Mutating an antibody Fv against an adhesin from Simkania negevensis

The target sequence, from the Simkania negevensis adhesin: MLSLALQAAPTAPTLSTLHKLTAQEIAWGHAFEKHILYQGEFPGWIRTRSHLAQHIESILNKPSAIKALKNNRIAYWHYETGTIVIRNPSALDGGTVFQPRRGYEYFLNSIK

The starting Fv, with VH and VL each numbered sequentially: VH: QVQLQESGPGLVKPSETLSLTCTVSGYSDSEWYIDNWIRQPFGKGLEWMGYIFYSGRTHFNPSLKNRVTISRDTSKNQFSLKLSSVTAADTAVYYCARIQDYMSFQYWGQGTTVTVSS VL: DIQMTQSPSSLSASVGDRVTITCRASQDISEVLNWYQQKPGKAPKLLIYYASSLHSGVPSRFSGSGSGTDYTFTISSLQPEDIATYFCQQTANRTLTFGGGTKLEIK

The two are predicted to dock like this:
């Protein structure tokens, strides 16, 4: 029996496609307005929702750390920028992204 | 600026299907939006019925027990509501509304009254 | 699903009074909460988004605050044109929900 793993599934999403869709969904939700516009996180190089989506996508593709949370949520840590991405399947906008003031300690100890 | 307008019959008989259309007009730069149906029985609160994303993805209020279908016709800039097996309890003003920015209903139709009566 | 408990259901106040309306969510909604004004026979109108941000053209006497599960809407000095029903509404969750509404009347 030949393995089906040798054949591409043209309708199945790749992991990179799922990350791109997730990033776009989060970038068009509340996090852009709350964290970039109101709180001034990510100044300089993230000024648009498209910039934020590219940043989120890069983190999802190559995270520094990953943590499973309750209710099928996943947190991703990015050391270079001090960024947390949370994927949340129950959220209208797919989740959130932010830079915690406590950095990695917040990722380890404060998100559930 | 985006404008929404509901259309459809104002009277529907019990056990039949209520069918409404929302026509979307005006200009928007956004490729991300969520189009919704919301209803309000006379003198009562607002009830969210369901939405359709720009992508075609849908979600419906579980309290409506799978009686709701929402669809989009992008060639006509329209989205539609079907509510099956209606009763007098479905008599309400029906609104279409759009989420585009701020995770909020910024754009509303004027509303259309649907009465379910023999 | 997230239940929104809005209180009071009705309220009577005088012109110039400070009016406060509250909404409580059954779980954390991370400030993704909206306030709408609805005048009789009209569609609702967005006043406040993200719990505390005033929508364009909304008078500064309207304000919102809160976090987590507890949110407050305030009219600092009630005007005659503020007669309406007010609704809170959350967009944090896939299933959208409104509070029950507060009918505001002038004494």
């Amino acid at each position: 029996m030949l393995s089906l793993a040798l054949q591409a599934a043209p309708t199945a999403p790749t992991l990179s496609t799922l990350h791109k869709l997730t990033a776009q969904e989060i970038a068009w939700g509340h996090a852009f307005e709350k964290h970039i516009l109101y709180q001034g996180e990510f100044p300089g190089w993230i000024r648009t929702r498209s910039h934020l989506a590219q940043h989120i996508e890069s983190i999802l593709n190559k995270p520094s750390a990953i943590k499973a949370l309750k209710n099928n949520r996943i947190a991703y840590w990015h050391y270079e920028t001090g960024t947390i991405v949370i994927r949340n399947p129950s959220a209208l906008d797919g989740g959130t992204v932010f830079q915690p003031r406590r950095g990695y300690e917040y990722f380890l100890n404060s998100i559930k | 600026q985006v404008q929404l307008q509901e259309s459809g019959p104002g009277l529907v008989k019990p056990s039949e299907t209520l069918s409404l259309t929302c026509t979307v007009s005006g200009y928007s730069d956004s490729e991300w939006y969520i189009d919704n149906w919301i209803r309000q029985p006379f003198g009562k609160g607002l009830e969210w019925m369901g939405y359709i994303f720009y992508s075609g993805r849908t979600h419906f209020n579980p309290s409506l027990k799978n009686r709701v279908t929402i669809s989009r016709d992008t060639s006509k800039n329209q989205f539609s509501l079907k509510l099956s097996s209606v009763t007098a309890a479905d008599t309400a003003v029906y609104y279409c509304a759009r989420i585009q920015d701020y995770m909020s209903f910024q754009y509303w139709g004027q509303g259309t009254t649907v009465t379910v009566s023999s | 699903d997230i239940q929104m408990t809005q209180s009071p259901s009705s309220l009577s106040a005088s012109v110039g009074d400070r009016v406060t309306i509250t909404c409580r969510a059954s779980q954390d909604i991370s400030e993704v909460l909206n306030w709408y004004q609805q005048k009789p026979g009209k569609a609702p109108k967005l006043l406040i988004y993200y719990a505390s941000s005033l929508h364009s053209g909304v008078p500064s006497r309207f304000s919102g605050s809160g976090s987590g599960t507890d949110y407050t809407f305030t009219i600092s000095s009630l005007q005659p044109e503020d007669i309406a029903t007010y609704f809170c509404q959350q967009t944090a969750n896939r299933t959208l929900t409104f509070g029950g509404g507060t009918k505001l009347e002038i004494k």

All structures, and all judgments of whether a mutation helped, harmed or preserved binding, were computed rather than measured.

1. The first variant carried VH I99Y, in CDR-H3, and its predicted affinity was lower than that of the starting design. The isoleucine had only grazed target L92, whereas the tyrosine rested against it, and VL R94 gained a hydrogen bond to the backbone of target P89. However, target L92 lost its packing with VH F53 and its backbone hydrogen bond with VL A92. The larger ring probably crowded a leucine that was already well surrounded. The mutation was dropped.

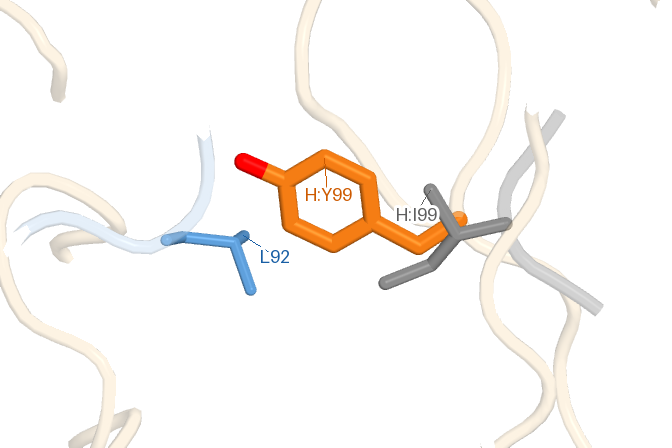
VH I99Y beside target L92, with the old side chain in gray, the new one in orange and the target in blue. The close-ups each come from a single predicted structure, whose polar contacts are dashed; the text follows the consensus of the predictions, so the two can differ.

2. With VL S30Q, in CDR-L1, predicted affinity was essentially unchanged. Serine and glutamine both made only glancing contact with target K34, so the longer polar side chain apparently found nothing more to hold. The starting design was retained.

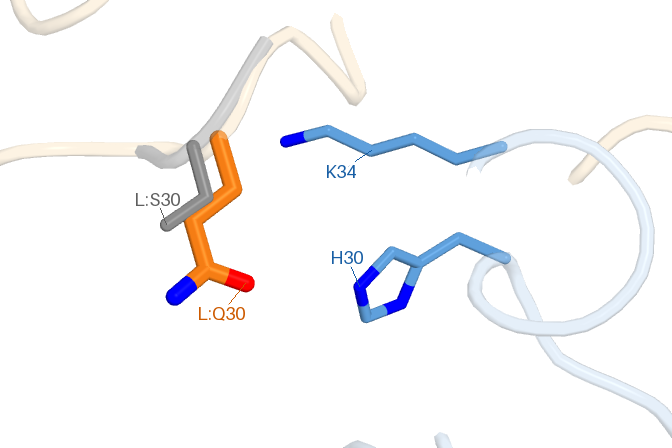
VL S30Q with target H30 and K34.

3. VH M103K, in CDR-H3, made the Fv far less likely to bind, by the model. The methionine had nestled against target G29, H30, L92 and D93, bridging a helix and a loop. The lysine variant could not be placed reliably on the target, so its contacts were unknown. Lysine is about as long as methionine, but burying its charged tip is costly, which may explain why it failed even with target D93 nearby. Methionine stayed.

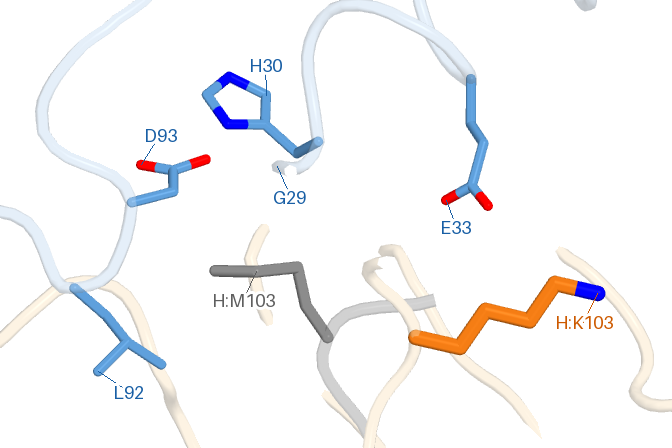
VH M103K, with the variant laid onto the earlier design's pose, among target G29, H30, E33, L92 and D93.

4. The mutation VL Y50N, in CDR-L2, brought a large predicted loss. The tyrosine had lain against target H30 and E33 and formed a hydrogen bond to that glutamate, while the asparagine variant had no dependable binding pose. Asparagine can form hydrogen bonds, but it presumably lacked both the reach and the broad surface of the ring. It was discarded.

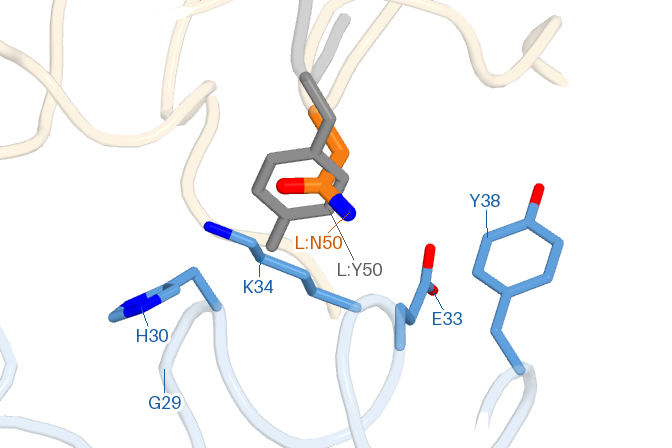
VL Y50N with target G29, H30, E33, K34 and Y38.

5. The variant with VL Y50W was expected to be a much weaker binder than the starting design. Again the model settled on no trustworthy complex. Tryptophan is aromatic, but it is wider than tyrosine and has no hydroxyl to offer target E33. Taken with the asparagine result, this suggested that the site depended on tyrosine's particular shape and hydrogen bond together. VL Y50 was kept.

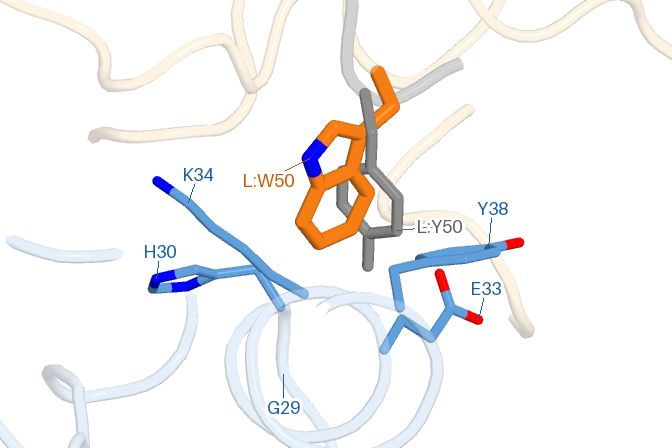
VL Y50W with target G29, H30, E33, K34 and Y38.

6. When VH Y102F in CDR-H3 was combined with the framework mutation VL Y49E, the modelled interaction got weaker. The phenylalanine leaned on target E33 as the tyrosine had, but the glutamate gave up the faint contact between VL Y49 and target Y38. Elsewhere, VH D101 no longer sat near the like charge of target E33 and made a backbone hydrogen bond to target R49, while VL R94 bonded to the backbone of target P89. These seemingly favorable shifts did not explain the loss, which could not be assigned to either mutation. Neither was adopted.

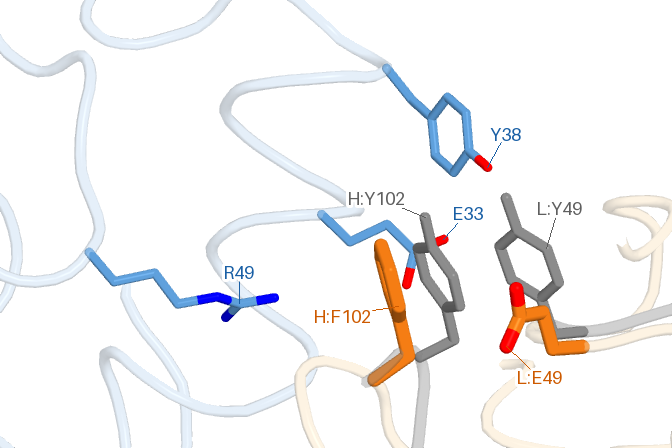
VH Y102F and VL Y49E with target E33, Y38 and R49.

7. VH Y51I, in CDR-H2, left the modelled interaction about as strong as before. The tyrosine had pressed against target L92, which the isoleucine only brushed. Meanwhile VL R94 gained a salt bridge with target E25 and a hydrogen bond to the backbone of target A91, perhaps making up the difference. A smaller nonpolar side chain was thus tolerated, but it offered no advantage and was not carried forward.

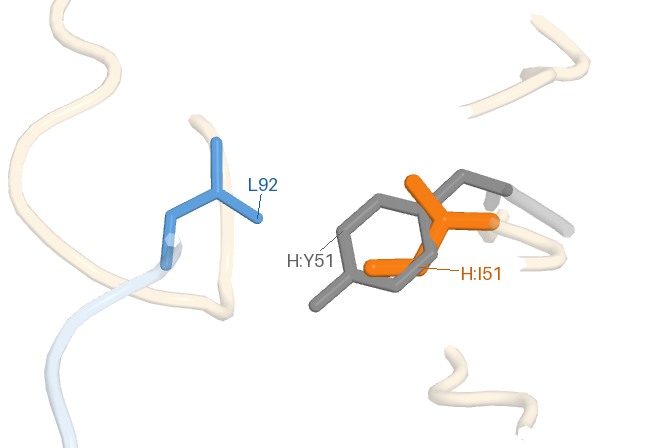
VH Y51I beside target L92.

8. Predicted affinity was higher with VH Y102R, in CDR-H3. The tyrosine had rested against target E33, and the arginine made only light contact with it, so closer packing did not account for the gain. One plausible reason was electrostatic: a positive charge now lay near target E33 and next to VH D101, where it could ease the repulsion between those acidic side chains. This variant became the best design so far.

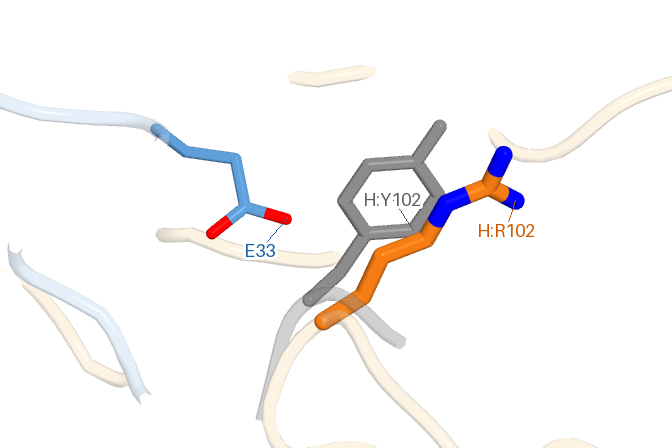
VH Y102R beside target E33.

9. Pairing VH R57G in CDR-H2 with VH R102N in CDR-H3 gave a much lower predicted affinity than the best design so far. The salt bridge from VH R57 to target E25 vanished, leaving a glycine that just reached target A8, and the asparagine skimmed target E33 and R49. VL Y50 also lost its hydrogen bond to target E33, although VL R94 gained packing with target L4. Removing positive charge near both glutamates was a likely cause, but the share of each mutation was unknown. Both arginines were retained.

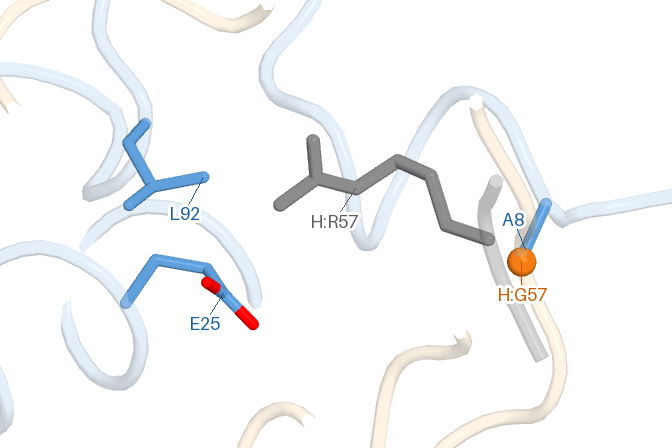
VH R57G, one of this variant's mutations, with target A8, E25 and L92.

10. VH Y51R, in CDR-H2, produced a large predicted loss. The tyrosine had helped enclose target L92, and with arginine there the model found no convincing arrangement of the complex. Since isoleucine had been tolerated, the trouble was probably less the missing ring than a long, charged side chain beside a hydrophobic leucine. The mutation was rejected.

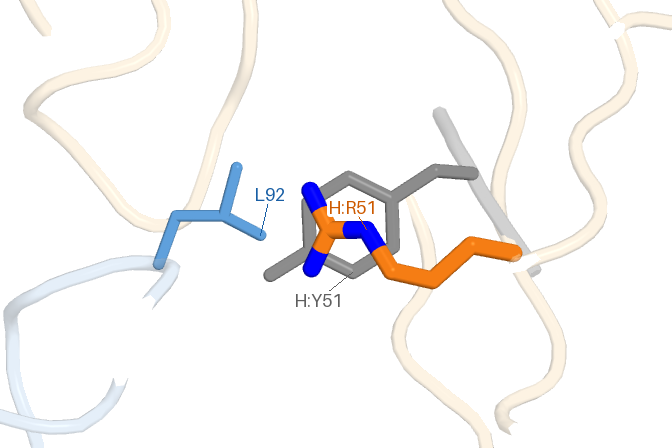
VH Y51R beside target L92.

11. The variant combining VH W32F in CDR-H1 with VL A92L in CDR-L3 was expected to be a stronger binder than the best design so far. The tryptophan had lain against target W28, and the phenylalanine kept that contact while also meeting target Q24. The new VL leucine preserved the backbone hydrogen bond to target L92. VH Q100 gained a backbone hydrogen bond to target W28 and VH R102 formed a salt bridge with target E33, while VL T91 eased away from target L92. The smaller ring may have let the target helix seat more closely, but neither mutation was tested alone. Both were carried forward.

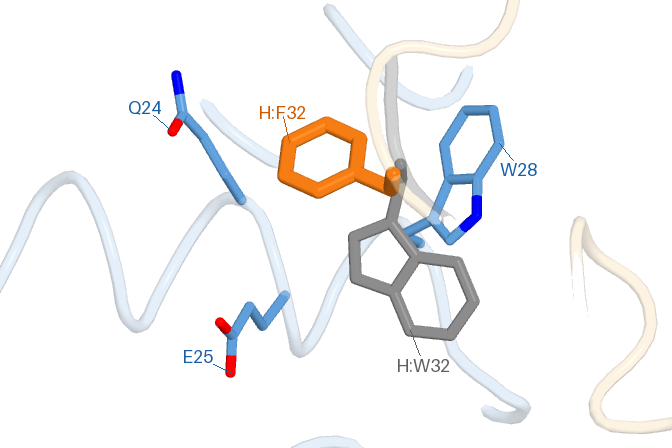
VH W32F, one of this variant's mutations, with target Q24, E25 and W28.

12. With VH I34A in CDR-H1 and VH R102V in CDR-H3, the modelled interaction became much weaker. The isoleucine had packed against target L92, whereas the alanine made no consistent contact with the target. The valine stayed at the fringe of target E33 but could not replace the salt bridge. Lost hydrophobic packing, lost charge pairing or both could have been responsible, and the pair was dropped.

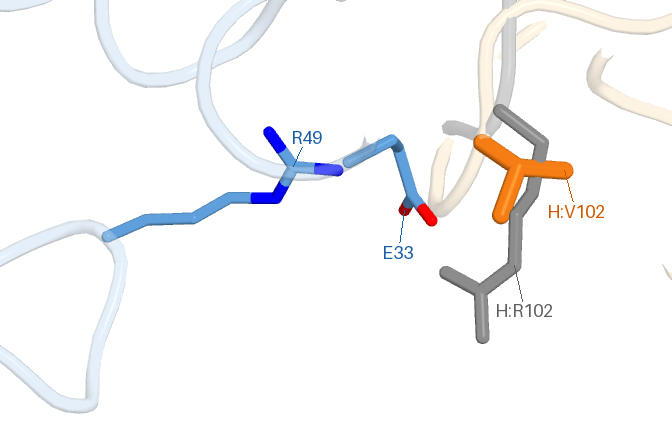
VH R102V, one of this variant's mutations, with target E33 and R49.

13. VL T91L, in CDR-L3, made the Fv less likely to bind, by the model. The leucine fitted against target L92, which the threonine had only grazed, and VL Y50 gained a hydrogen bond to the backbone of target K34. The salt bridge between VH R102 and target E33 was lost. As with VH I99Y, extra bulk beside target L92 may have shifted the surrounding fit at a net cost. Threonine was kept.

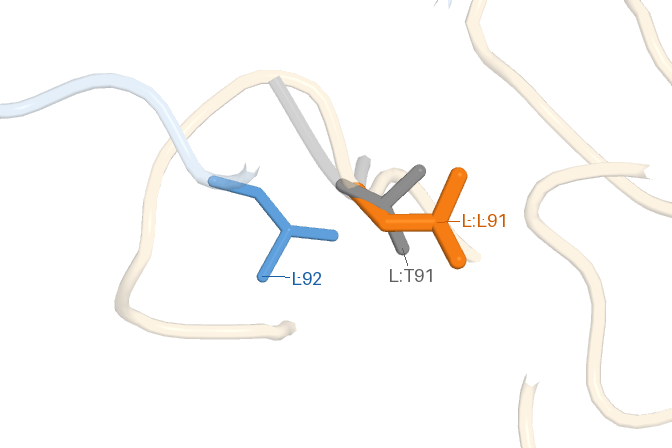
VL T91L beside target L92.

14. VH S55M, in CDR-H2, gave a predicted gain. The serine had made no lasting contact with the target, while the longer methionine lightly touched target L21 and E25, perhaps adding a little nonpolar surface along that helix. These contacts were too slight to explain the result fully. The salt bridge from VH R102 to target E33 disappeared here too, so its absence alone did not imply a weaker design. This variant became the best design so far.

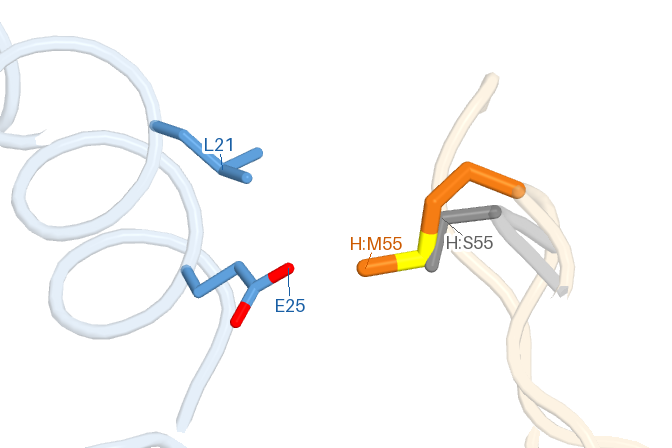
VH S55M with target L21 and E25.

15. With VL N93T, in CDR-L3, predicted affinity was lower. The asparagine had loosely contacted target S90 and L92, and the threonine did the same while also brushing target A91. The contacts gave no clear reason for the loss, although a side chain that branches close to the backbone may have suited this loop less well. The mutation was not kept.

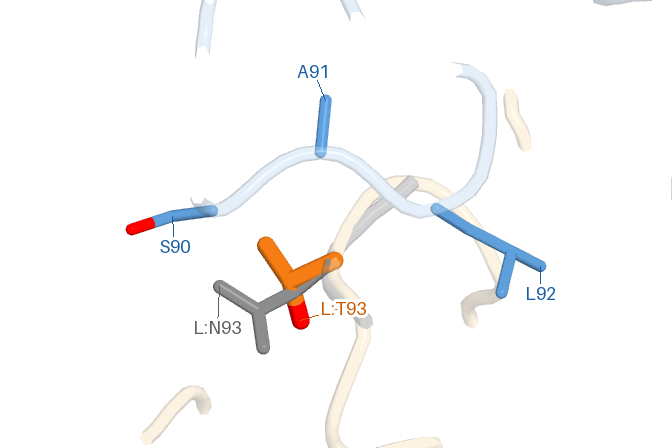
VL N93T with target S90, A91 and L92.

The best design overall was variant 14, which carried VH W32F, S55M and Y102R together with VL A92L. Its interface was modelled with confidence, and its predicted affinity was much higher than that of the starting design.

The final sequence was: VH: QVQLQESGPGLVKPSETLSLTCTVSGYSDSEFYIDNWIRQPFGKGLEWMGYIFYMGRTHFNPSLKNRVTISRDTSKNQFSLKLSSVTAADTAVYYCARIQDRMSFQYWGQGTTVTVSS VL: DIQMTQSPSSLSASVGDRVTITCRASQDISEVLNWYQQKPGKAPKLLIYYASSLHSGVPSRFSGSGSGTDYTFTISSLQPEDIATYFCQQTLNRTLTFGGGTKLEIK

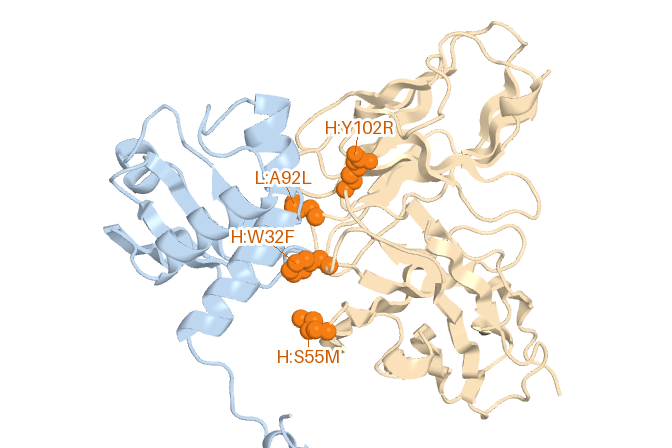
The final complex, with the target in pale blue, the Fv in pale orange and the side chains that differ from the start as orange spheres.

The predictions favored a snug, uncharged pocket around target L92, formed by VH I34, Y51, F53 and M103 and VL L96. They disfavored charge at VH 51 or 103 and extra bulk at VH 99 or VL 91. The same target loop was held by backbone hydrogen bonds, from VL L92 to target L92 and from VL R94 to target S90. Target W28 was met by the nonpolar side chains of VH F32, I34, I99 and M103, and methionine was preferred to serine at VH 55, near target L21.

At the polar parts of the site, the predictions favored tyrosine at VL 50, against target H30 and E33, over both a smaller and a larger replacement. They also favored complementary charges: VH R57 with target E25, VL E31 with target K34, and VH R102 near target E33 even without a steady salt bridge. VL E31 was never varied, and the arginines were only removed alongside other mutations, so their individual weight remained uncertain.